Side-chain changes in a minibinder against the chaperone NapD

The target was the chaperone NapD from Campylobacter peloridis.

Target sequence: MNLSSVLILTTEEKIEKLKEQIQKVPCCTIELVQDEKIIVVIESKNLNDELKAYKQLEQLDGVVSINMVFSYQDLDEEREKILKANLEINSFDEKLNNNDLEYYGNIYRKY

Starting binder sequence: QYFEYFFADFEEFGDFEFLFDILRAIFRVFLRRARRSGGDRERAERLLESLIGFVEYLRDKFDGLDEEEFDEALDVFLDDIRDILKELRQ

Structure prediction before any mutation:
């Protein structure tokens, strides 16, 4: 289970249409609106669905900026087993280690 | 098992009240899902621990922070979370 909050800045002119478009993006709910700031929570089963939702939000008309505020990933036992199986199967461990640090483990994320 | 992020441009949040509103929103979304699947207090506790850790990180991150104002807002936030958890228990 991934829970992420994103802060979207927009303009007074575009905010109402942008809010309508955000509601159409899968996994996304608008939880807070203050001035031209929109807080969207992305709730997804896995990293791929979260990244897909984030990219869809980023591309919406009226988005001045989009930034991740807080991201939480609760790896369950099943997901840990899949990750371990991939590491054991992959004798090219160096390749997956570089990409399996995909990557929400950084204390700082400015993009 | 979990990841924490903070963006350095604090002015985008406005103030601590808005920041804590964001964290409450995340917690409510998680609990809404837990209710639908029959409740998972262990997962709620892990999320709460993660949120507290993020708040502690924010406190350490900002030089010149009014710590008394921040701690007061944190106490209000924690009281709100306890009330939300009480409602889930019923």

Every structure and every effect on binding described here came from computation, not from experiment.

1. Following Y5F and F7Y, the binder was predicted to bind about as tightly as the starting design. Position 5, in the binder's strand, only grazed target Phe70 with either ring, and position 7 lost its faint contact with target Met68 and Val69. Neither residue had been much engaged, and the starting design remained the current lead.

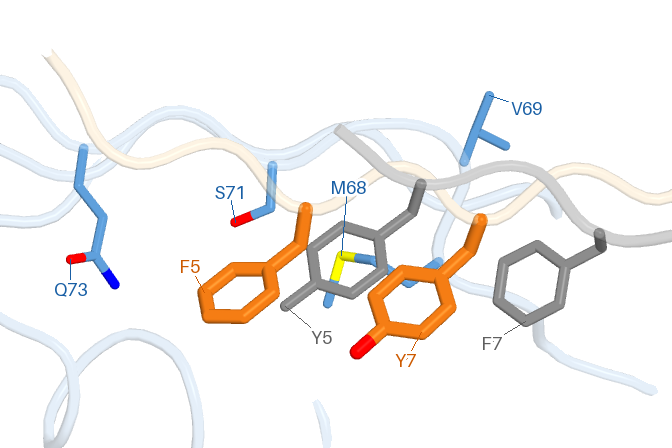
Y5F and F7Y near target Met68, Val69, Ser71 and Gln73, with old side chains gray, new ones orange and target residues blue. Dashes in these pictures mark polar contacts in a single prediction; the text goes by what most predictions agree on, which may be fewer bonds.

2. What Y5M, V29P, R46K and S50L did was reduce predicted binding. No reliable pose emerged. In the binder's first helix, Val29 had rested against target Glu31 and Val41; proline, lacking a backbone amide hydrogen, may have disrupted that helix, although its effect was not isolated.

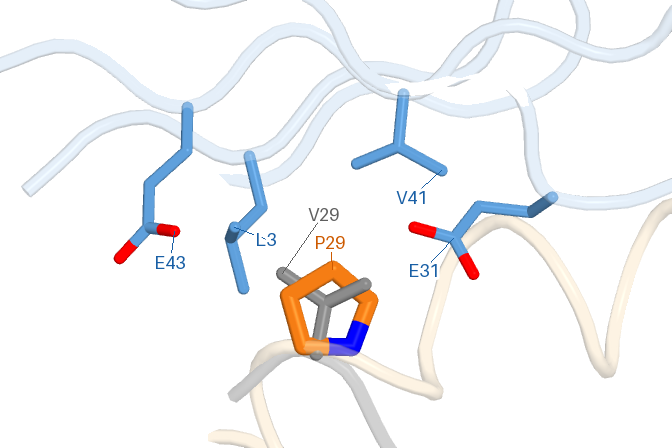
V29P laid onto the earlier pose, near target Leu3, Glu31, Val41 and Glu43.

3. The expected effect of F3L, E12D, F13L and R46A was that binding became neither stronger nor weaker. Binder position 3 stayed peripheral, loop positions 12 and 13 lost packing on target Leu9, Leu7 and Val69, and position 46 lost its salt bridge to target Asp74. These contacts appeared dispensable at this stage, but the changes were not kept.

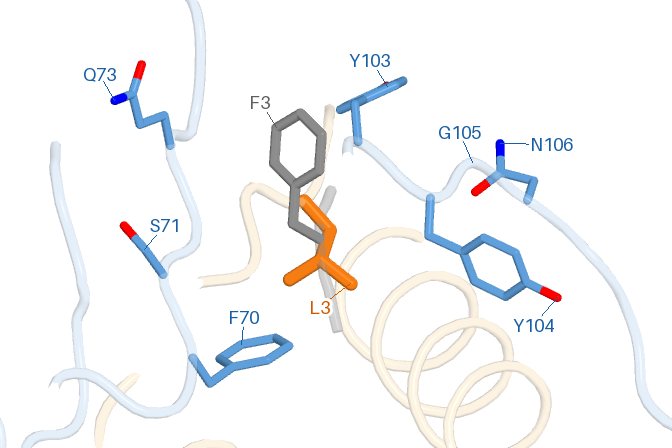
F3L near target Phe70, Ser71, Gln73 and Tyr103.

4. F3Y and R33V were evaluated together, and the prediction for binding was favorable. The pose shifted, and the backbones of binder Gln1, Tyr3 and Tyr5 formed hydrogen bonds with those of target Leu75, Gln73 and Ser71, respectively. Binder Val33 packed on target Leu3, whereas arginine had formed a salt bridge with target Glu43. The new strand pairing plausibly outweighed the lost contacts, and this variant became the current lead.

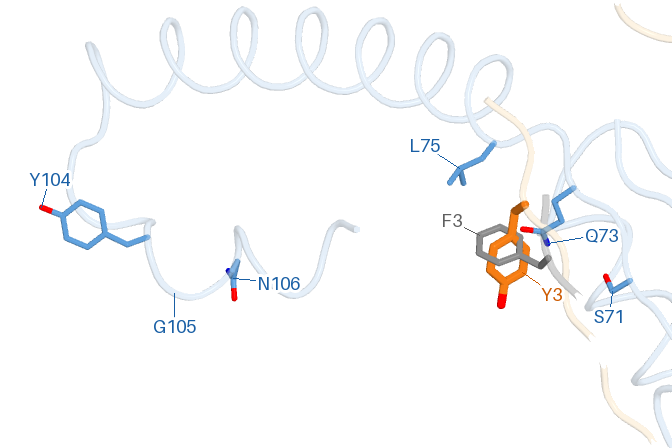
F3Y near target Ser71, Gln73 and Leu75.

5. In this binder, F6P, F7N, F30H and F54L reduced predicted binding. Binder positions 6 and 7 lost hold of target Met68, Val69 and Phe70, and the pairing gained in step 4 disappeared as the pose moved. Proline suits a paired strand poorly and was one plausible cause. Binder His30 and Leu54 still reached target Phe70.

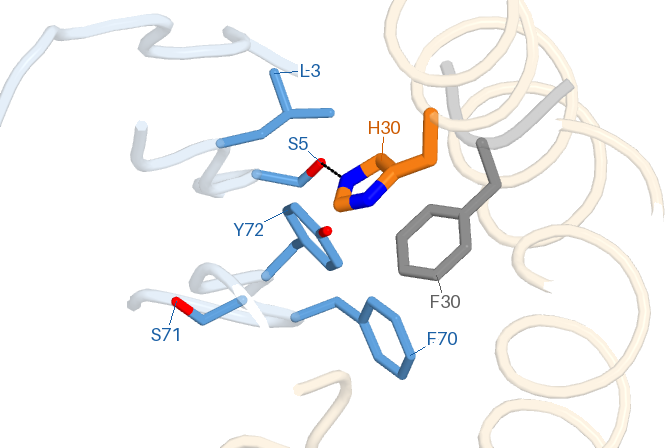
F30H near target Leu3, Ser5, Phe70 and Tyr72, with the old binder laid onto the new pose.

6. Against the target, F6M, F13E, R46N and F54V made for a worse predicted binder. The strand appeared to slip by one residue: binder Met6 took over the backbone bond to target Val69, and binder Tyr2 the one to target Gln73. Binder Glu13 and Val54 no longer packed on target Val69, and binder Asn46 could not preserve the salt bridge to target Asp74.

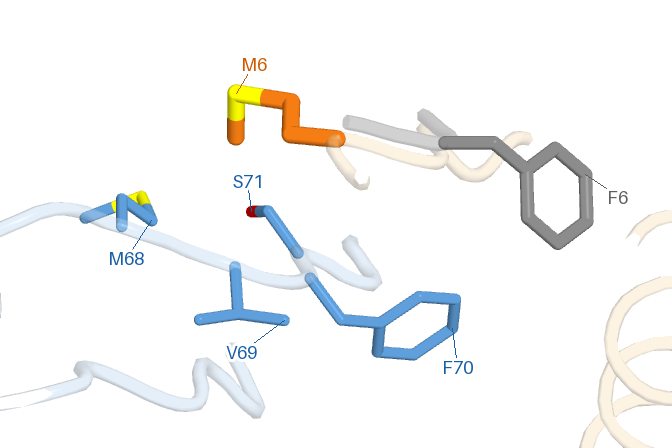
F6M near target Met68, Val69, Phe70 and Ser71, with the old binder laid onto the new pose.

7. Following Y3N and E4A, the binder was expected to bind more tightly, and it became the current lead. Binder Asn3 kept the backbone bond to target Gln73, showing that this bond needed no ring, and binder Gln1 gained packing on target Leu75. Binder Ala4 made only glancing contacts. Shedding bulk and charge may have eased the strand's fit against an acidic target.

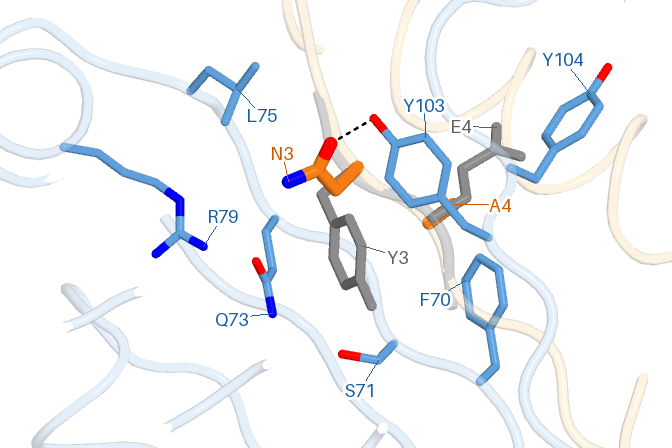
Y3N and E4A near target Phe70, Ser71, Gln73 and Leu75, with the old binder laid onto the new pose.

8. A25V, R32Y, L47F and G53N sharply reduced predicted binding and left no trustworthy pose. Binder Arg32 had formed a salt bridge with target Glu31, which neutral tyrosine could not replace, and binder Leu47 had packed on target Tyr72. Larger side chains at binder positions 25, 47 and 53 may also have crowded the helices.

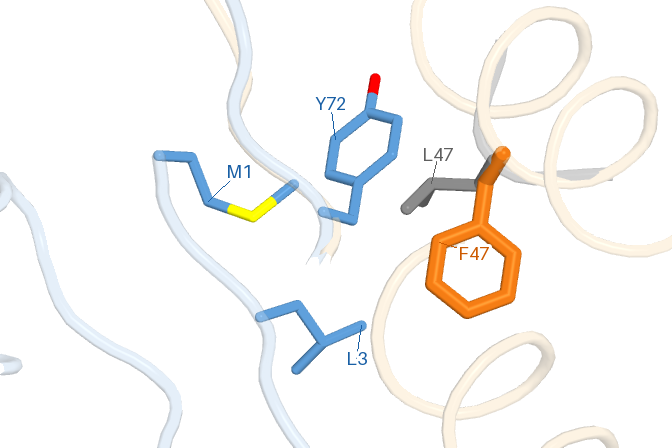
L47F laid onto the earlier pose, near target Met1, Leu3 and Tyr72.

9. With N3S, F7N, F30H and F54L, binding was predicted to become much weaker. In a shifted pose, binder Ser3 and Asn7 lacked the backbone bonds to target Gln73 and Val69, and binder Leu54 left target Val69 and Phe70, although binder His30 stayed in contact. Strand pairing thus failed even without the proline of step 5.

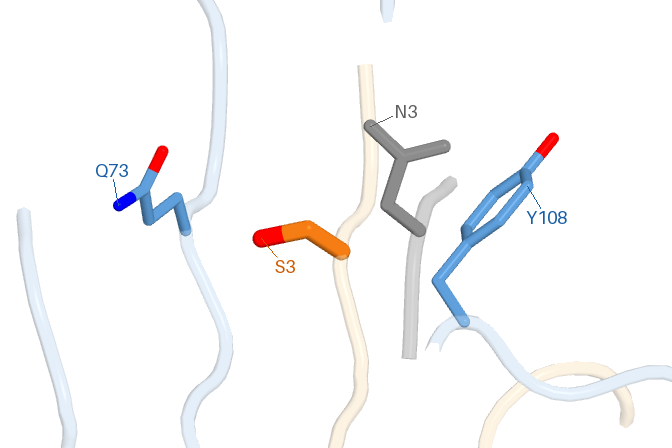
N3S near target Gln73 and Tyr108, with the old binder laid onto the new pose.

10. When V29A and S37R were evaluated, the predicted effect on binding was unfavorable. Binder Arg37, in a loop, gained packing on target Met1 and a salt bridge to target Glu43. However, the smaller Ala29 no longer reached target Leu3, and binder Val33 and Phe30 lost target Leu3 and Phe70, respectively. The new charge pair apparently did not compensate for looser hydrophobic packing.

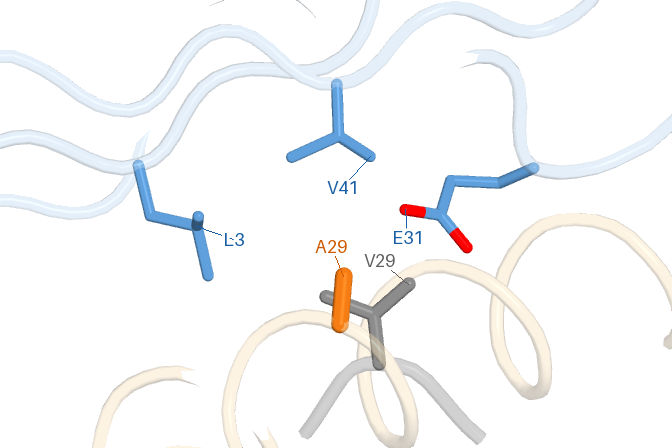
V29A near target Leu3, Glu31 and Val41.

11. In this binder, F7L and F18L greatly reduced predicted binding. Binder Leu7 kept the backbone bond to target Val69 but packed on target Leu101 instead of Met68 and Val69. In the first helix, binder Phe18 had spanned target Leu7, Leu32, Gln34 and Lys37, whereas leucine reached only Lys37. Hydrophobicity without a broad ring seemed insufficient for this pair of sites.

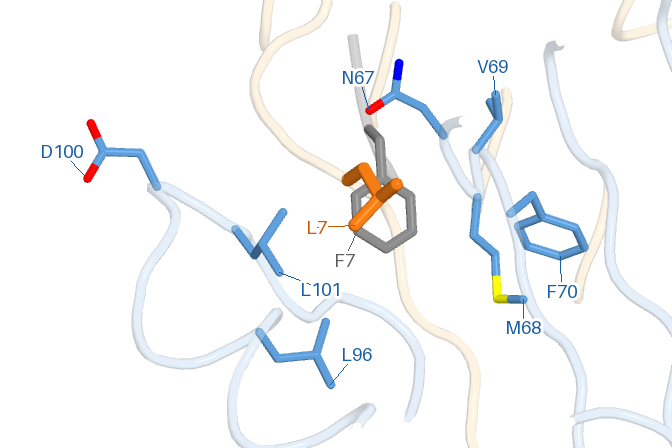
F7L near target Met68, Val69, Phe70 and Leu101.

12. Y2N, N3T, R46Y and L47I made for a far worse predicted binder. Binder Thr3 retained the backbone bond to target Gln73, and binder Asn2, Tyr46 and Ile47 all touched target Tyr72. The pose shifted, however, and position 46 lost its hydrogen bond to target Tyr72 and its salt bridge to target Asp74. Since step 3 had tolerated losing that bridge, it was unlikely to be the whole explanation.

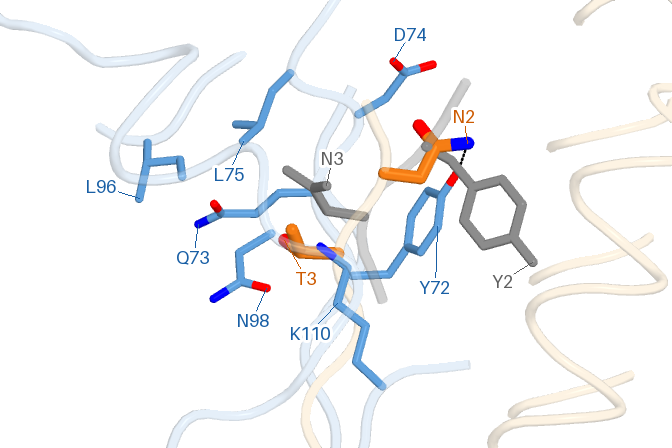
N3T and Y2N near target Tyr72, Gln73, Asp74 and Leu75.

13. Following D9N and F30H, the binder was predicted to bind much less tightly. The pose moved, yet binder His30 packed on target Leu3 and Phe70 as phenylalanine had, and binder Asn9 merely brushed target Asn67. The contacts did not explain the decline. A polar ring may suit this hydrophobic patch poorly, consistent with steps 5 and 9, although F30H was never tried alone.

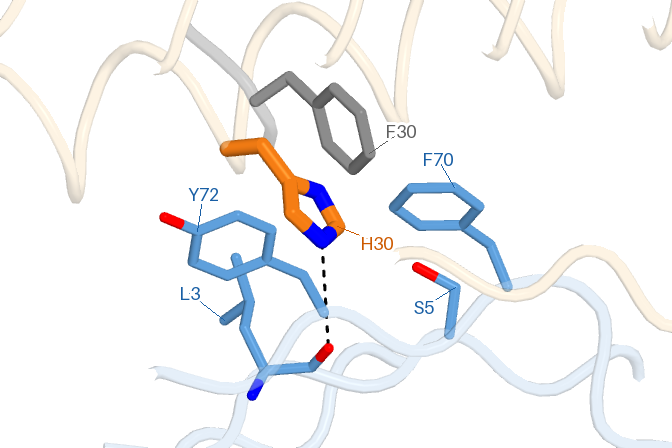
F30H near target Leu3, Ser5, Phe70 and Tyr72, with the old binder laid onto the new pose.

14. What R32N and R43Y did was lower predicted binding. Binder Tyr43, in the second helix, gained a hydrogen bond to the backbone of target Met1 and packing on target Tyr72, but lost the salt bridge to target Asp74. Binder Asn32 lost the one to target Glu31. Removing positive charge opposite these acidic residues probably cost more than the tyrosine returned.

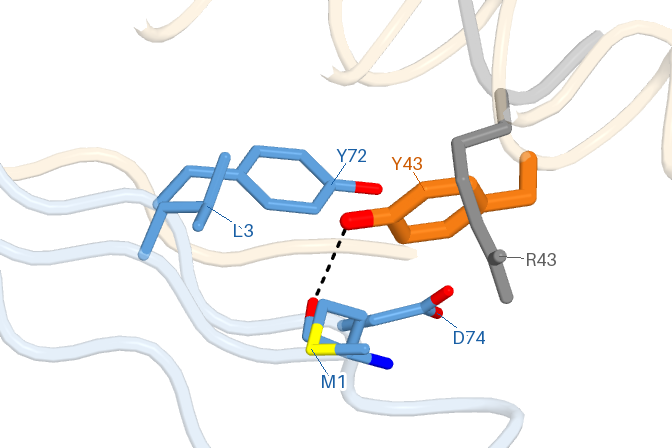
R43Y near target Met1, Leu3, Tyr72 and Asp74.

15. The predicted effect of Y5S, D21N, D40S and E42R was that binding became stronger, and this variant took over as the current lead. Binder Ser5 kept the backbone bond to target Ser71 while giving up the ring's packing. Binder Asn21 stayed on target Leu32 and added a hydrogen bond to target Gln34. Binder positions 40 and 42 made no lasting contact, and binder Arg43 lost its bridge to target Asp74. The binder's reduced negative charge may have helped, but no single change could be credited.

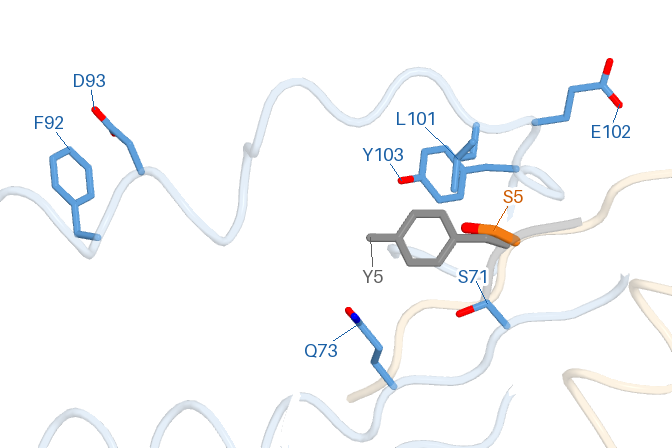
Y5S near target Ser71, Gln73 and Tyr103.

16. A4F and S37R were evaluated next, and the prediction for binding was unfavorable. Binder Phe4 packed on target Phe70, which binder Phe6 then no longer touched, suggesting that the rings competed. As the pose shifted, binder Arg46 lost packing on target Tyr72 and binder Phe54 on target Val69. Binder Arg37 found no stable partner this time.

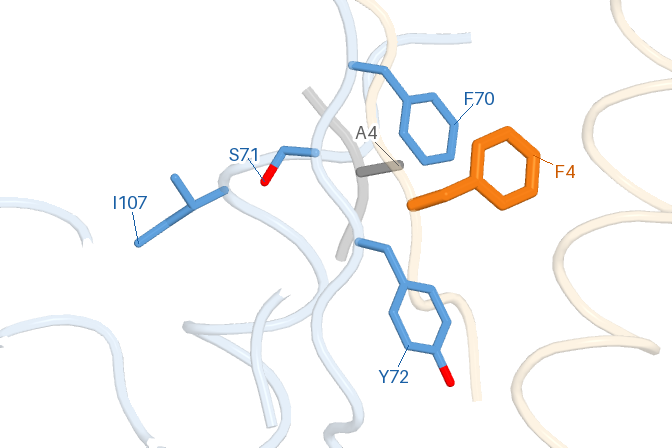
A4F near target Phe70, Ser71, Tyr72 and Ile107.

17. In this binder, F18L and K61V reduced predicted binding. Binder Leu18 touched target Gln34 and Lys37 but fell short of target Leu7 and Leu32. Binder position 61 stayed clear of the target with either residue, so the missing ring was the likelier cause, in agreement with step 11. A restored salt bridge between binder Arg43 and target Asp74 did not offset it.

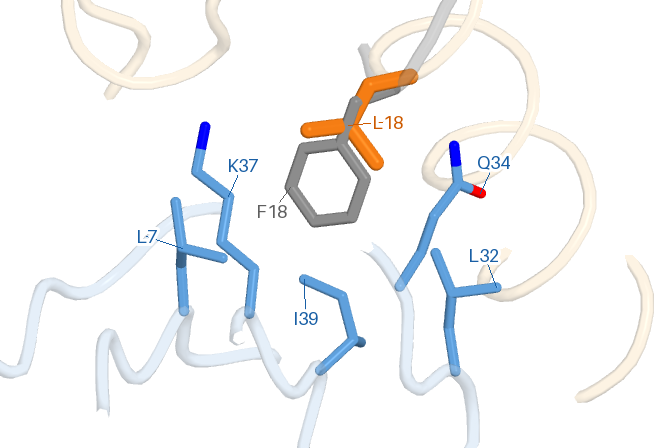
F18L near target Leu7, Leu32, Gln34, Lys37 and Ile39.

18. Against the target, I26W and L47Y made for a worse predicted binder. Binder Trp26 added packing on target Leu3 and Ser4 and a hydrogen bond to target Ser5, while binder Tyr47 reached target Met1. The pose shifted, and binder Arg43 and Arg46 lost packing on target Met1 and Tyr72, respectively. The larger rings may have displaced the second helix.

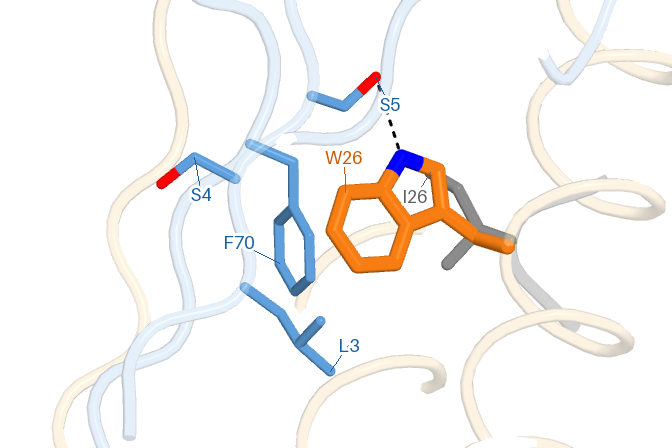
I26W near target Leu3, Ser4, Ser5 and Phe70, with the old binder laid onto the new pose.

The best design overall came from step 15 and carried F3N, E4A, Y5S, D21N, R33V, D40S and E42R relative to the start. It was predicted to bind far better than the starting design, with a confidently modelled interface.

Final binder sequence: QYNASFFADFEEFGDFEFLFNILRAIFRVFLRVARRSGGSRRRAERLLESLIGFVEYLRDKFDGLDEEEFDEALDVFLDDIRDILKELRQ

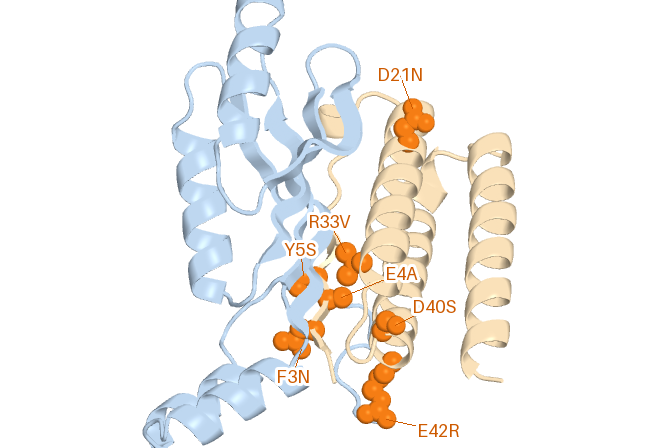
The final complex, with the target pale blue, the binder pale orange and side chains that differ from the start as orange spheres.

The predictions favored a binder strand whose positions 1, 3, 5 and 7 paired through the backbone with target Leu75, Gln73, Ser71 and Val69. Small side chains served at binder positions 3 to 5, as Asn3, Ala4 and Ser5, though variants with serine or threonine at position 3 fared poorly.

They also favored phenylalanine at binder positions 6, 7, 30 and 54, covering target Leu3, Met68, Val69 and Phe70, and at position 18, against target Leu7 and Leu32. Binder Ile26, Val29, Val33 and Leu47 supplied aliphatic packing of moderate size. At the edges, the preferred design placed binder Asn21 by target Gln34, and binder Arg32, Arg36, Arg43 and Arg46 opposite target Glu31, Glu43, Glu77 and the Asp74/Asp76 pair, respectively.

With the caveat that changes were always tested in groups, the predictions argued against proline in the binder's strand or first helix, smaller or polar replacements for those phenylalanines, loss of binder Arg32, and bulky rings at binder positions 4, 26 and 47, even where such rings added contacts.